The target for today was a WXG100 family type VII secretion target from Nocardioides: MAAGDHRIDPEEIRLTASTITKMVADLETSKKTLDKAATDLTGGGSWSTPKASRKFDEQWKMWSDGLEKLLHVGPDFAKWLNNYANDADNFDQHYS
The starting binder was a 71-residue minibinder: MSKAEKYKKMFAKELKEAISKLKKLSKFLEKVKSSSGDYDIDDKADDIADAAADISSPLQEFIDTLESSDD

In silico complex, binder last:
């Protein structure tokens, strides 16, 4: 093994996938709390005018949708990483 | 009374925590990029880190708007 060879090994890749999964799950919990809180704000009569309430709801929905897309791509990356680690293990078996 | 102010403060607090989590994810993915030695891993990690950063910056402005809302 050369000193400049720092290719991540399969078990480290799997650990990375696990870490991403946990971080995304934590973020998903926060999004669920925020979606409920946003509904409580707009649906509970907390705003003084319907215009302000509707503008808030439109802005939050836009960002909530963006966050939802992130919550999909994170787990997809984790899945891809696990498959990538499996492919690396198969390669090692053929040449070891 | 200020029930409305309480709900706005609770939302802002939860939003700040979500921003912190987005920044942690982005920072972790930058660390993965610096240590993986693999272009395919780095490319995908970069896309997700950028998405997290793009979401978190506008959310701070949203907090500022929410906390100054007087309508």
């Amino acid at each position: 093994m050369a000193a400049g060879d720092h290719r991540i090994d399969p078990e480290e890749i799997r650990l990375t996938a696990s870490t991403i999964t946990k971080m995304v799950a934590d973020l998903e919990t926060s999004k669920k709390t925020l979606d409920k809180a946003a509904t409580d704000l707009t649906g509970g009569g907390s705003w003084s005018t319907p215009k302000a309430s509707r503008k808030f709801d439109e802005q939050w929905k836009m960002w909530s949708d963006g966050l939802e897309k992130l919550l999909h791509v994170g787990p997809d990356f984790a899945k891809w990483l696990n498959n990538y680690a499996n492919d690396a293990d198969n390669f090692d078996q053929h040449y070891s | 009374m200020s029930k409305a102010e309480k709900y706005k403060k609770m939302f802002a607090k939860e939003l700040k925590e979500a921003i912190s989590k987005l920044k942690k994810l982005s920072k972790f993915l930058e660390k993965v990029k610096s240590s993986s030695g693999d272009y395919d891993i780095d490319d995908k990690a970069d896309d997700i880190a950028d998405a997290a950063a793009d979401i978190s910056s506008p959310l701070q402005e949203f907090i500022d708007t929410l906390e100054s809302s007087d309508d």

Proteins of this family are typically small helical hairpins, and the binder lay along the helices of this one. Much of the target's contact surface was greasy: Ile13, Ile20, Met23, Leu27, Leu34, Leu41, Phe56, Trp60, Trp63, Leu70, Phe77 and Trp80 all lined it. Polar and charged groups were scattered among them, including Asp26, Lys69 and Tyr84, and a loop around Trp47 closed one end. The binder met this surface with a long first helix, a second helix and a short third one. Every structure and every outcome I describe was computed by a model; none was measured in the laboratory.

Each trial made two substitutions in the best design so far, which I'll call the baseline. The first trial changed phenylalanine 28 to lysine and phenylalanine 62 to aspartate. On the binder's first helix, Phe28 had sat against the target's Thr16, Thr19, Ile20 and Met23; on the third, Phe62 had covered Phe56, Gln59 and Trp60. The result was a large predicted loss, and the baseline stayed. Lys28 kept only the two threonines, and Asp62 made just marginal contact with Gln59 and Trp63. Probably, charged side chains were poor replacements for aromatic rings on greasy ground, though the pair can't be separated.

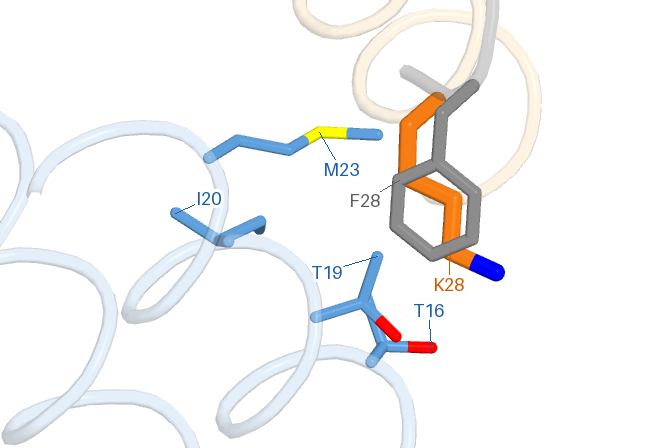
Phenylalanine 28 to lysine, with the old side chain in gray, the new one in orange, and the target's Thr16, Thr19, Ile20 and Met23 in blue. The close-ups each come from a single predicted structure, whose polar contacts are dashed; the description keeps to bonds found in a majority of the models.

Next came lysine 44 to leucine, on the second helix, and phenylalanine 62 to valine. Lys44 had rested on the target's Phe77 and Trp80, while Phe62 had its same three partners. Predicted affinity was much lower, so neither substitution was kept. Leu44 held both of its contacts, but Val62 lost Trp60. The smaller side chain may have left that patch underfilled, although this hardly accounts for so large a drop.

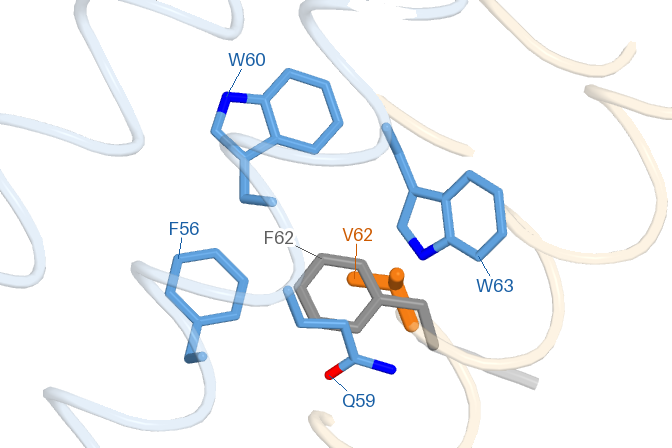
Phenylalanine 62 to valine, beside the target's Phe56, Gln59, Trp60 and Trp63.

The third trial paired glycine 37 to alanine with aspartate 40 to asparagine. Gly37, in a loop, had only grazed the target's His6, and Asp40, at the start of the second helix, had lain against Trp80. This design was predicted to bind more weakly, and the baseline held. Asn40 still met Trp80, and Ala37 merely brushed Arg7. Nearby, the binder's Ser36 lost a backbone hydrogen bond with Ile8, and Ile41 lost Ile13. The contacts at the substituted positions don't explain the loss.

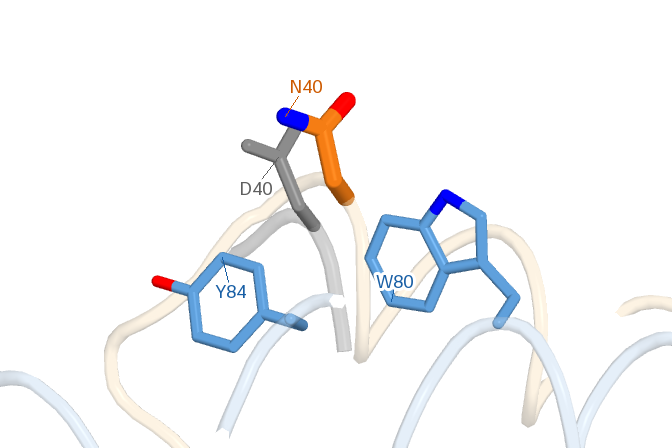
Aspartate 40 to asparagine, near the target's Trp80 and Tyr84.

Then aspartate 38 became alanine and isoleucine 55 became alanine. Asp38 had hydrogen-bonded to the target's Tyr84 from a loop; Ile55, on the second helix, had filled space against Gly66 and Leu70. Again there was a large predicted loss, and the baseline was unchanged. Ala38 had no side chain able to replace the hydrogen bond. Ala55 gave up both packing contacts, though its backbone now hydrogen-bonded to Trp63. Lost polarity at one site and lost bulk at the other are both plausible causes.

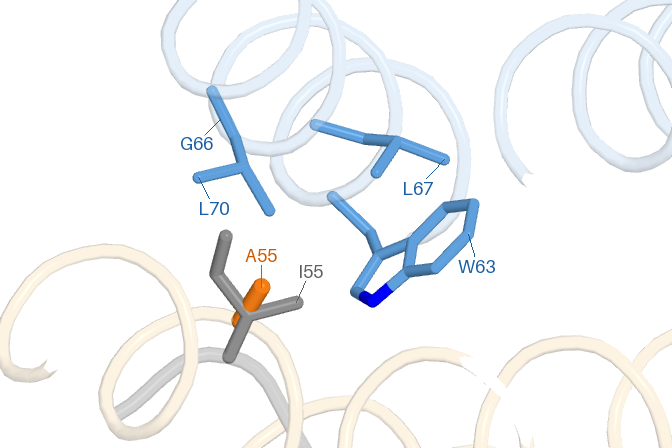
Isoleucine 55 to alanine, with the target's Trp63, Gly66, Leu67 and Leu70.

In trial five, tyrosine 7 went to arginine and leucine 66 to glutamine. Tyr7 had leaned on the target's Leu41, and Leu66, on the third helix, had touched Trp47 and Phe56. Predicted affinity was about level, and the baseline was retained. Arg7 stayed on Leu41 and added a side-chain hydrogen bond to the backbone of Gly44, while Gln66 found no lasting contact. A gain at one end may have offset a loss at the other, but the trial can't show that.

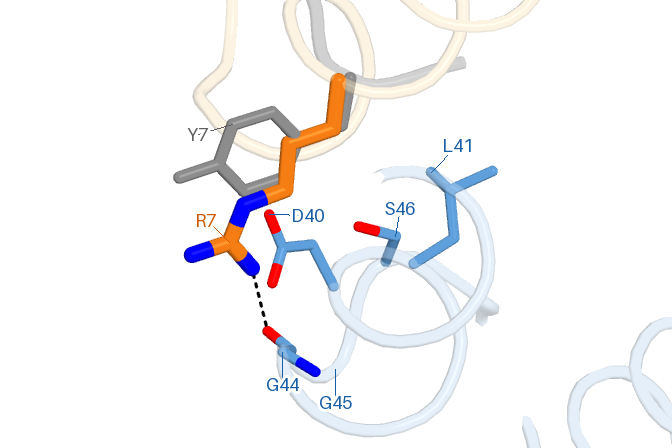
Tyrosine 7 to arginine, around the target's Asp40, Leu41, Gly44, Gly45 and Ser46.

The sixth trial took phenylalanine 11 to leucine and serine 69 to leucine. Phe11 had reached six target residues from the first helix: Leu34, Ala37, Ala38, Leu41, Phe56 and Trp60. Ser69, near the binder's tail, had made only slight contact with Trp47. The outcome was a predicted loss, and the baseline stood. Leu69 did gain Trp47 and Ala52, but Leu11 kept only Phe56. A likely reading is that the new contacts at the edge didn't make up for the lost aromatic bulk.

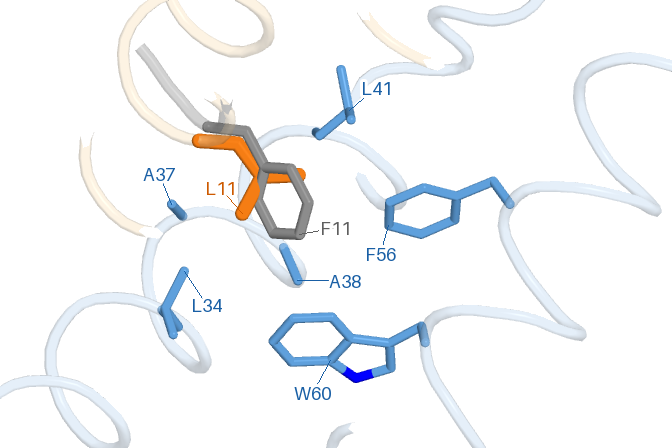
Phenylalanine 11 to leucine, among the target's Leu34, Ala37, Ala38, Leu41, Phe56 and Trp60.

For trial seven, tyrosine 7 to arginine returned, this time with alanine 51 to leucine. Tyr7 had touched Leu41, and Ala51, on the second helix, had been only just within reach of Leu70. Here there was a predicted gain, and both substitutions entered the baseline. Arg7 still covered Leu41, Leu51 settled on Lys69 and Leu70, and the binder's Lys8 now hydrogen-bonded to the backbone of Ser46. The larger nonpolar side chain at 51 may have helped, but the credit belongs to the pair.

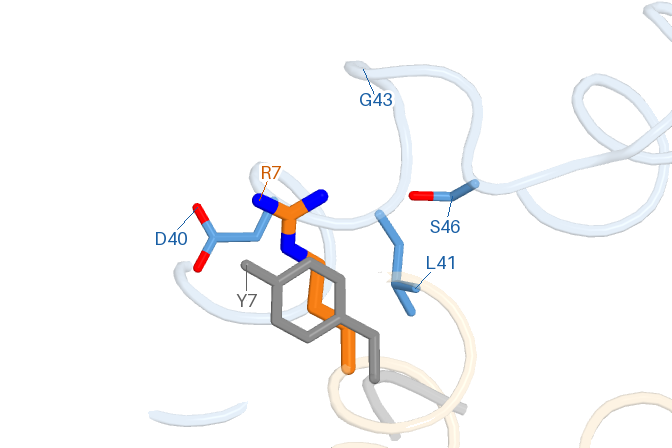
Tyrosine 7 to arginine, with the target's Asp40, Leu41, Gly43 and Ser46.

From that new baseline, phenylalanine 11 was changed to valine and isoleucine 41 to glutamate. Phe11 had its six partners, and Ile41, on the second helix, had sat among the target's Ile13, Trp80, Leu81 and Tyr84. The design was predicted to bind more weakly and was set aside. Val11 reached only Ala37 and Leu41. Glu41 lost Ile13 and Tyr84, though it picked up Phe77. Less bulk at one site and a charge in nonpolar surroundings at the other probably both counted against it.

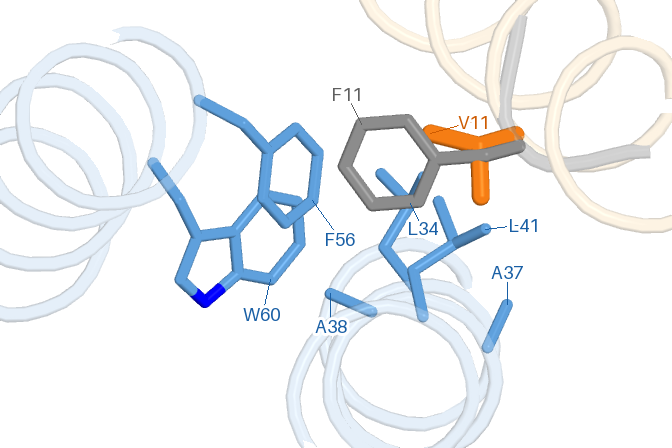
Phenylalanine 11 to valine, with the target's Leu34, Ala37, Ala38, Leu41, Phe56 and Trp60.

Trial nine changed leucine 25 to phenylalanine and leucine 59 to glutamine. By now Leu25, on the first helix, touched the target's Met23 and Leu70, and Leu59, in a loop, lay on Trp63. Predicted affinity was higher, and both substitutions were carried forward. Phe25 reached Ile20, Met23, Val24, Leu27 and Leu70, while Gln59 retained only a marginal contact with Trp63. The broad nonpolar contact of the ring is the likelier source of the gain, though no variant isolated it.

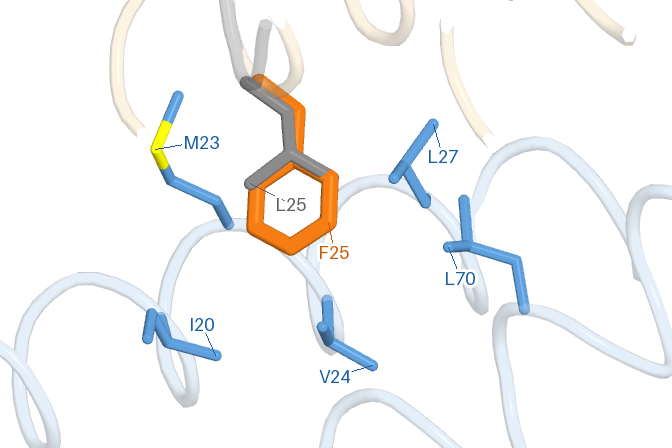
Leucine 25 to phenylalanine, amid the target's Ile20, Met23, Val24, Leu27 and Leu70.

Trial ten was alanine 52 to serine with phenylalanine 62 to isoleucine. Ala52 had touched the target's Leu70, and Phe62 still had Phe56, Gln59 and Trp60. No real change was predicted, so the baseline remained. Ser52 drew back from Leu70, but Ile62 kept all three partners and added Trp63. Isoleucine, bulkier than the valine tried earlier, seems to have filled this patch adequately.

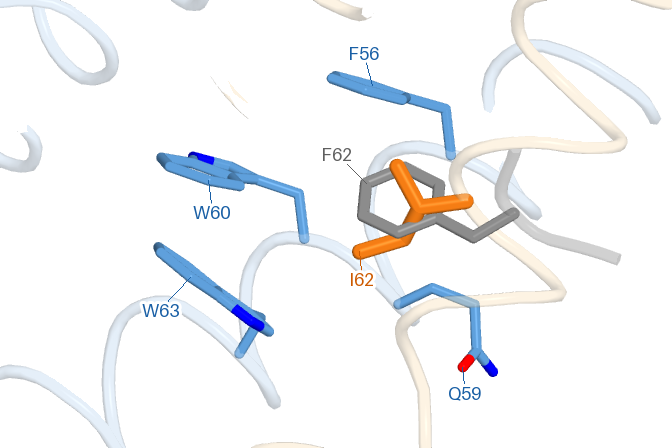
Phenylalanine 62 to isoleucine, against the target's Phe56, Gln59, Trp60 and Trp63.

Aspartate 40 to methionine and leucine 51 to glutamate followed. Asp40 had been on Trp80, and Leu51 on Lys69 and Leu70. The prediction came out level, and neither substitution was adopted. Met40 kept Trp80 and added Tyr84. Glu51 gave up Leu70 but formed a salt bridge with Lys69, so opposite charges may have compensated for the lost nonpolar contact.

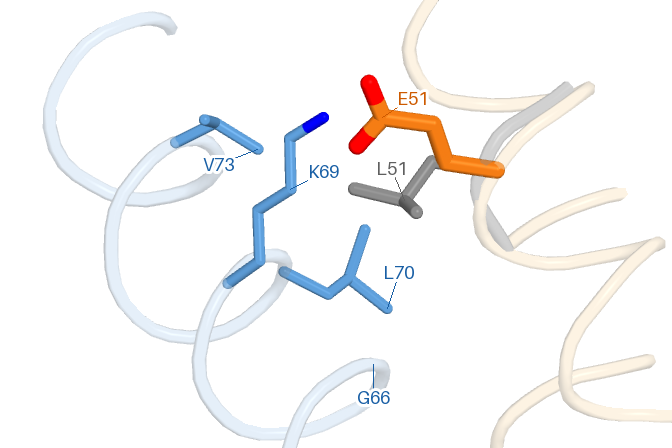
Leucine 51 to glutamate, near the target's Gly66, Lys69, Leu70 and Val73.

The twelfth trial tested phenylalanine 28 to tyrosine and glutamate 61 to aspartate. Phe28 had its original four partners, and Glu61, on the third helix, had barely met Gln59. Predicted binding was essentially unchanged, and the baseline stayed put. Tyr28 kept Thr19 and Met23 but let go of Thr16 and Ile20; Asp61 was as marginal as before. Keeping an aromatic ring at 28 may be why this was tolerated.

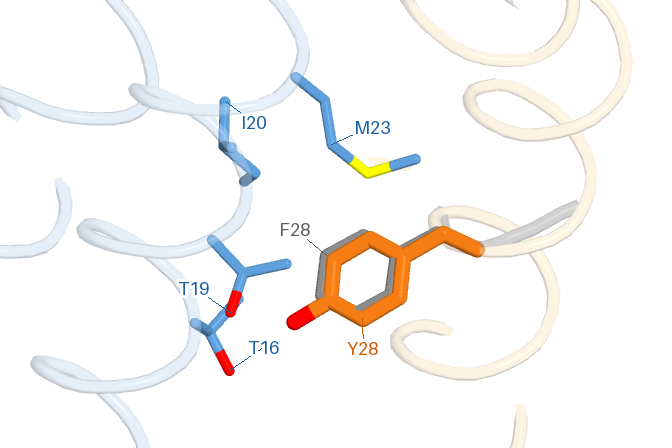
Phenylalanine 28 to tyrosine, facing the target's Thr16, Thr19, Ile20 and Met23.

Then lysine 24 went to phenylalanine and glutamine 59 to methionine. Lys24 had only skimmed Met23, and Gln59 only skimmed Trp63. This gave a predicted loss, and the baseline was kept. Yet Phe24 gained firm contact with Met23, and Met59 with Trp63 and Leu67. Elsewhere, the binder's Ala18 and Leu22 lost Trp63, and Ser36 lost its backbone hydrogen bond with Ile8. Those losses may have mattered, but the contacts don't settle it.

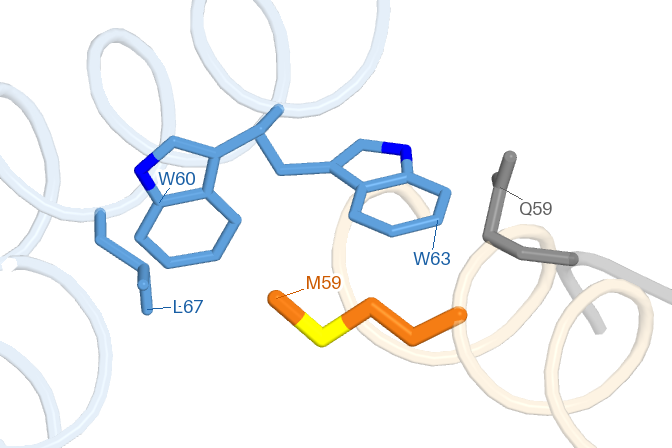
Glutamine 59 to methionine, with the target's Trp60, Trp63 and Leu67.

Trial fourteen combined phenylalanine 25 to aspartate with serine 36 to threonine. Phe25 had its five nonpolar partners, and Ser36 had its contact and backbone hydrogen bond with Ile8. Predicted affinity fell sharply, and the baseline survived. Asp25 kept Met23 and formed a salt bridge with the target's Lys22, but it also sat close to Asp26, a like charge. Thr36 lost the hydrogen bond. One salt bridge probably couldn't repay the lost nonpolar contact.

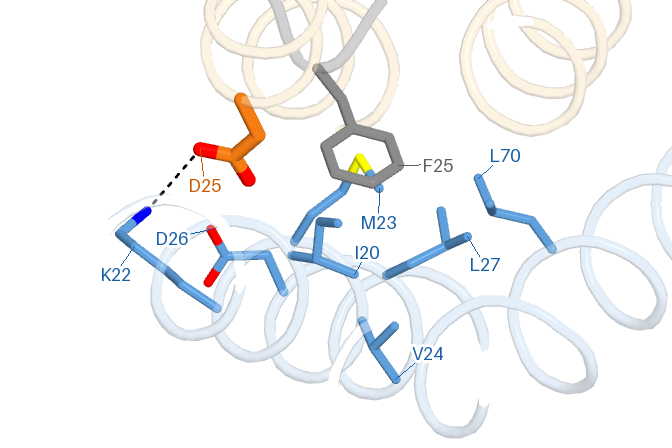
Phenylalanine 25 to aspartate, with the target's Ile20, Lys22, Met23, Val24, Asp26, Leu27 and Leu70.

Next, isoleucine 19 became histidine and aspartate 38 became tyrosine. Ile19 had rested on the target's Trp63, and Asp38 had hydrogen-bonded to Tyr84. The outcome was a predicted tie, and the baseline didn't move. His19 stayed on Trp63 and added a hydrogen bond to it. Tyr38 lost its hydrogen bond but touched Arg7, Ile13 and Tyr84, which may have made up the difference.

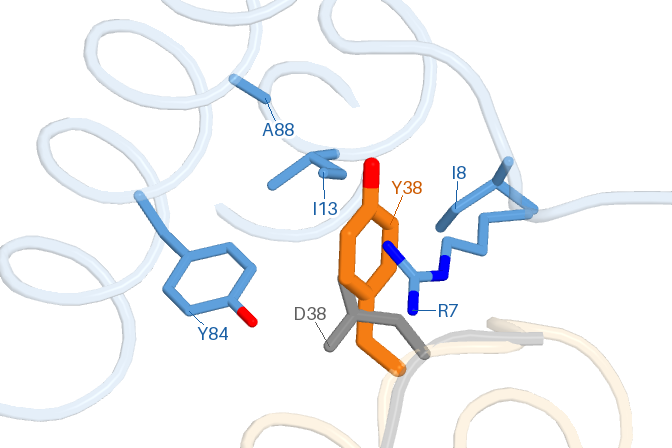
Aspartate 38 to tyrosine, around the target's Arg7, Ile8, Ile13, Tyr84 and Ala88.

Leucine 22 to phenylalanine was then tried with lysine 23 to aspartate. Leu22, on the first helix, had met Leu27 and Trp63; Lys23 had no steady partner. The design was predicted to bind more weakly, leaving the baseline as it was. Phe22 swapped both contacts for Leu70, and Asp23 still touched nothing steadily. The larger ring perhaps fitted this spot less well than leucine.

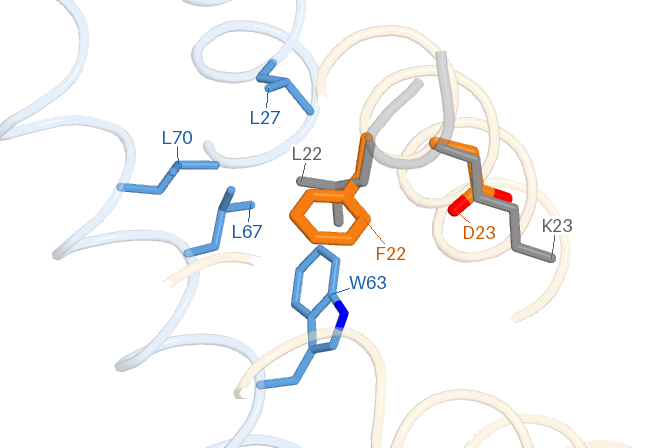
Leucine 22 to phenylalanine and lysine 23 to aspartate, near the target's Leu27, Trp63, Leu67 and Leu70.

Trial seventeen repeated leucine 22 to phenylalanine, now with alanine 4 to leucine. Ala4, near the start of the first helix, had touched Ser46, and Leu22 had Leu27 and Trp63. Once more there was a predicted loss, and the baseline was unaltered. Phe22 met Leu27, Leu67 and Leu70 but again missed Trp63, while Leu4 had only slight contact with Leu41 and Ser46. Losing Trp63 was common to both trials of Phe22, so it may be part of the reason.

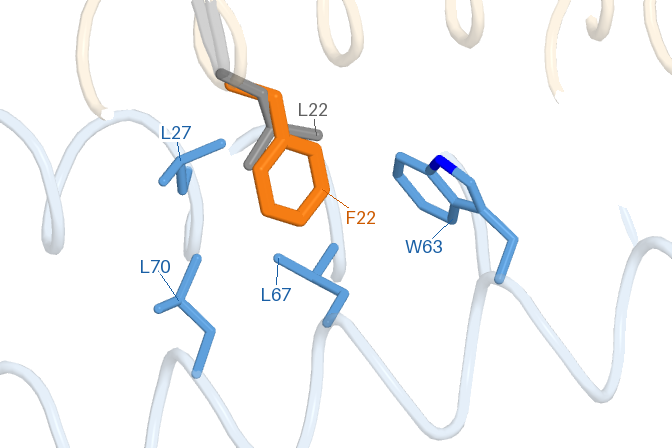
Leucine 22 to phenylalanine, with the target's Leu27, Trp63, Leu67 and Leu70.

That was the last trial. The best design overall was the baseline from trial nine, carrying arginine 7, phenylalanine 25, leucine 51 and glutamine 59: MSKAEKRKKMFAKELKEAISKLKKFSKFLEKVKSSSGDYDIDDKADDIADLAADISSPQQEFIDTLESSDD

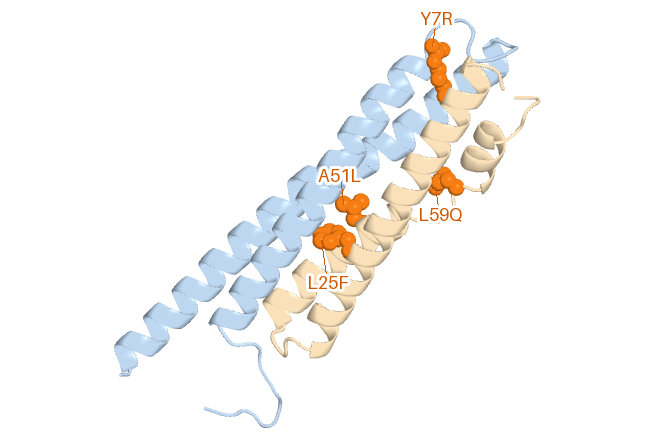
The whole final complex, with the target in pale blue, the binder in pale orange, and the side chains that differ from the start as orange spheres.

So what did this target want, as far as the predictions go? Above all, they favored well-filled nonpolar contact along the first helix. Position 11 called for phenylalanine, since leucine and valine both came with losses. Position 25 favored phenylalanine and position 22 leucine. Position 28 accepted phenylalanine or tyrosine, while lysine there was part of a large loss. On the third helix, position 62 did well with phenylalanine or isoleucine; valine and aspartate each appeared in large losses.

On the second helix, isoleucine suited positions 41 and 55, facing Trp80 and Leu70 respectively. Position 51 could take leucine, or glutamate paired with Lys69. At position 38, aspartate or tyrosine could engage Tyr84, whereas alanine came with a large loss.

The predictions advise against putting charge into the greasy patches, trimming the large side chains that fill them, or assuming that extra contacts at the rim will pay. Since every trial changed two residues, each of these remains a lean, not a proof.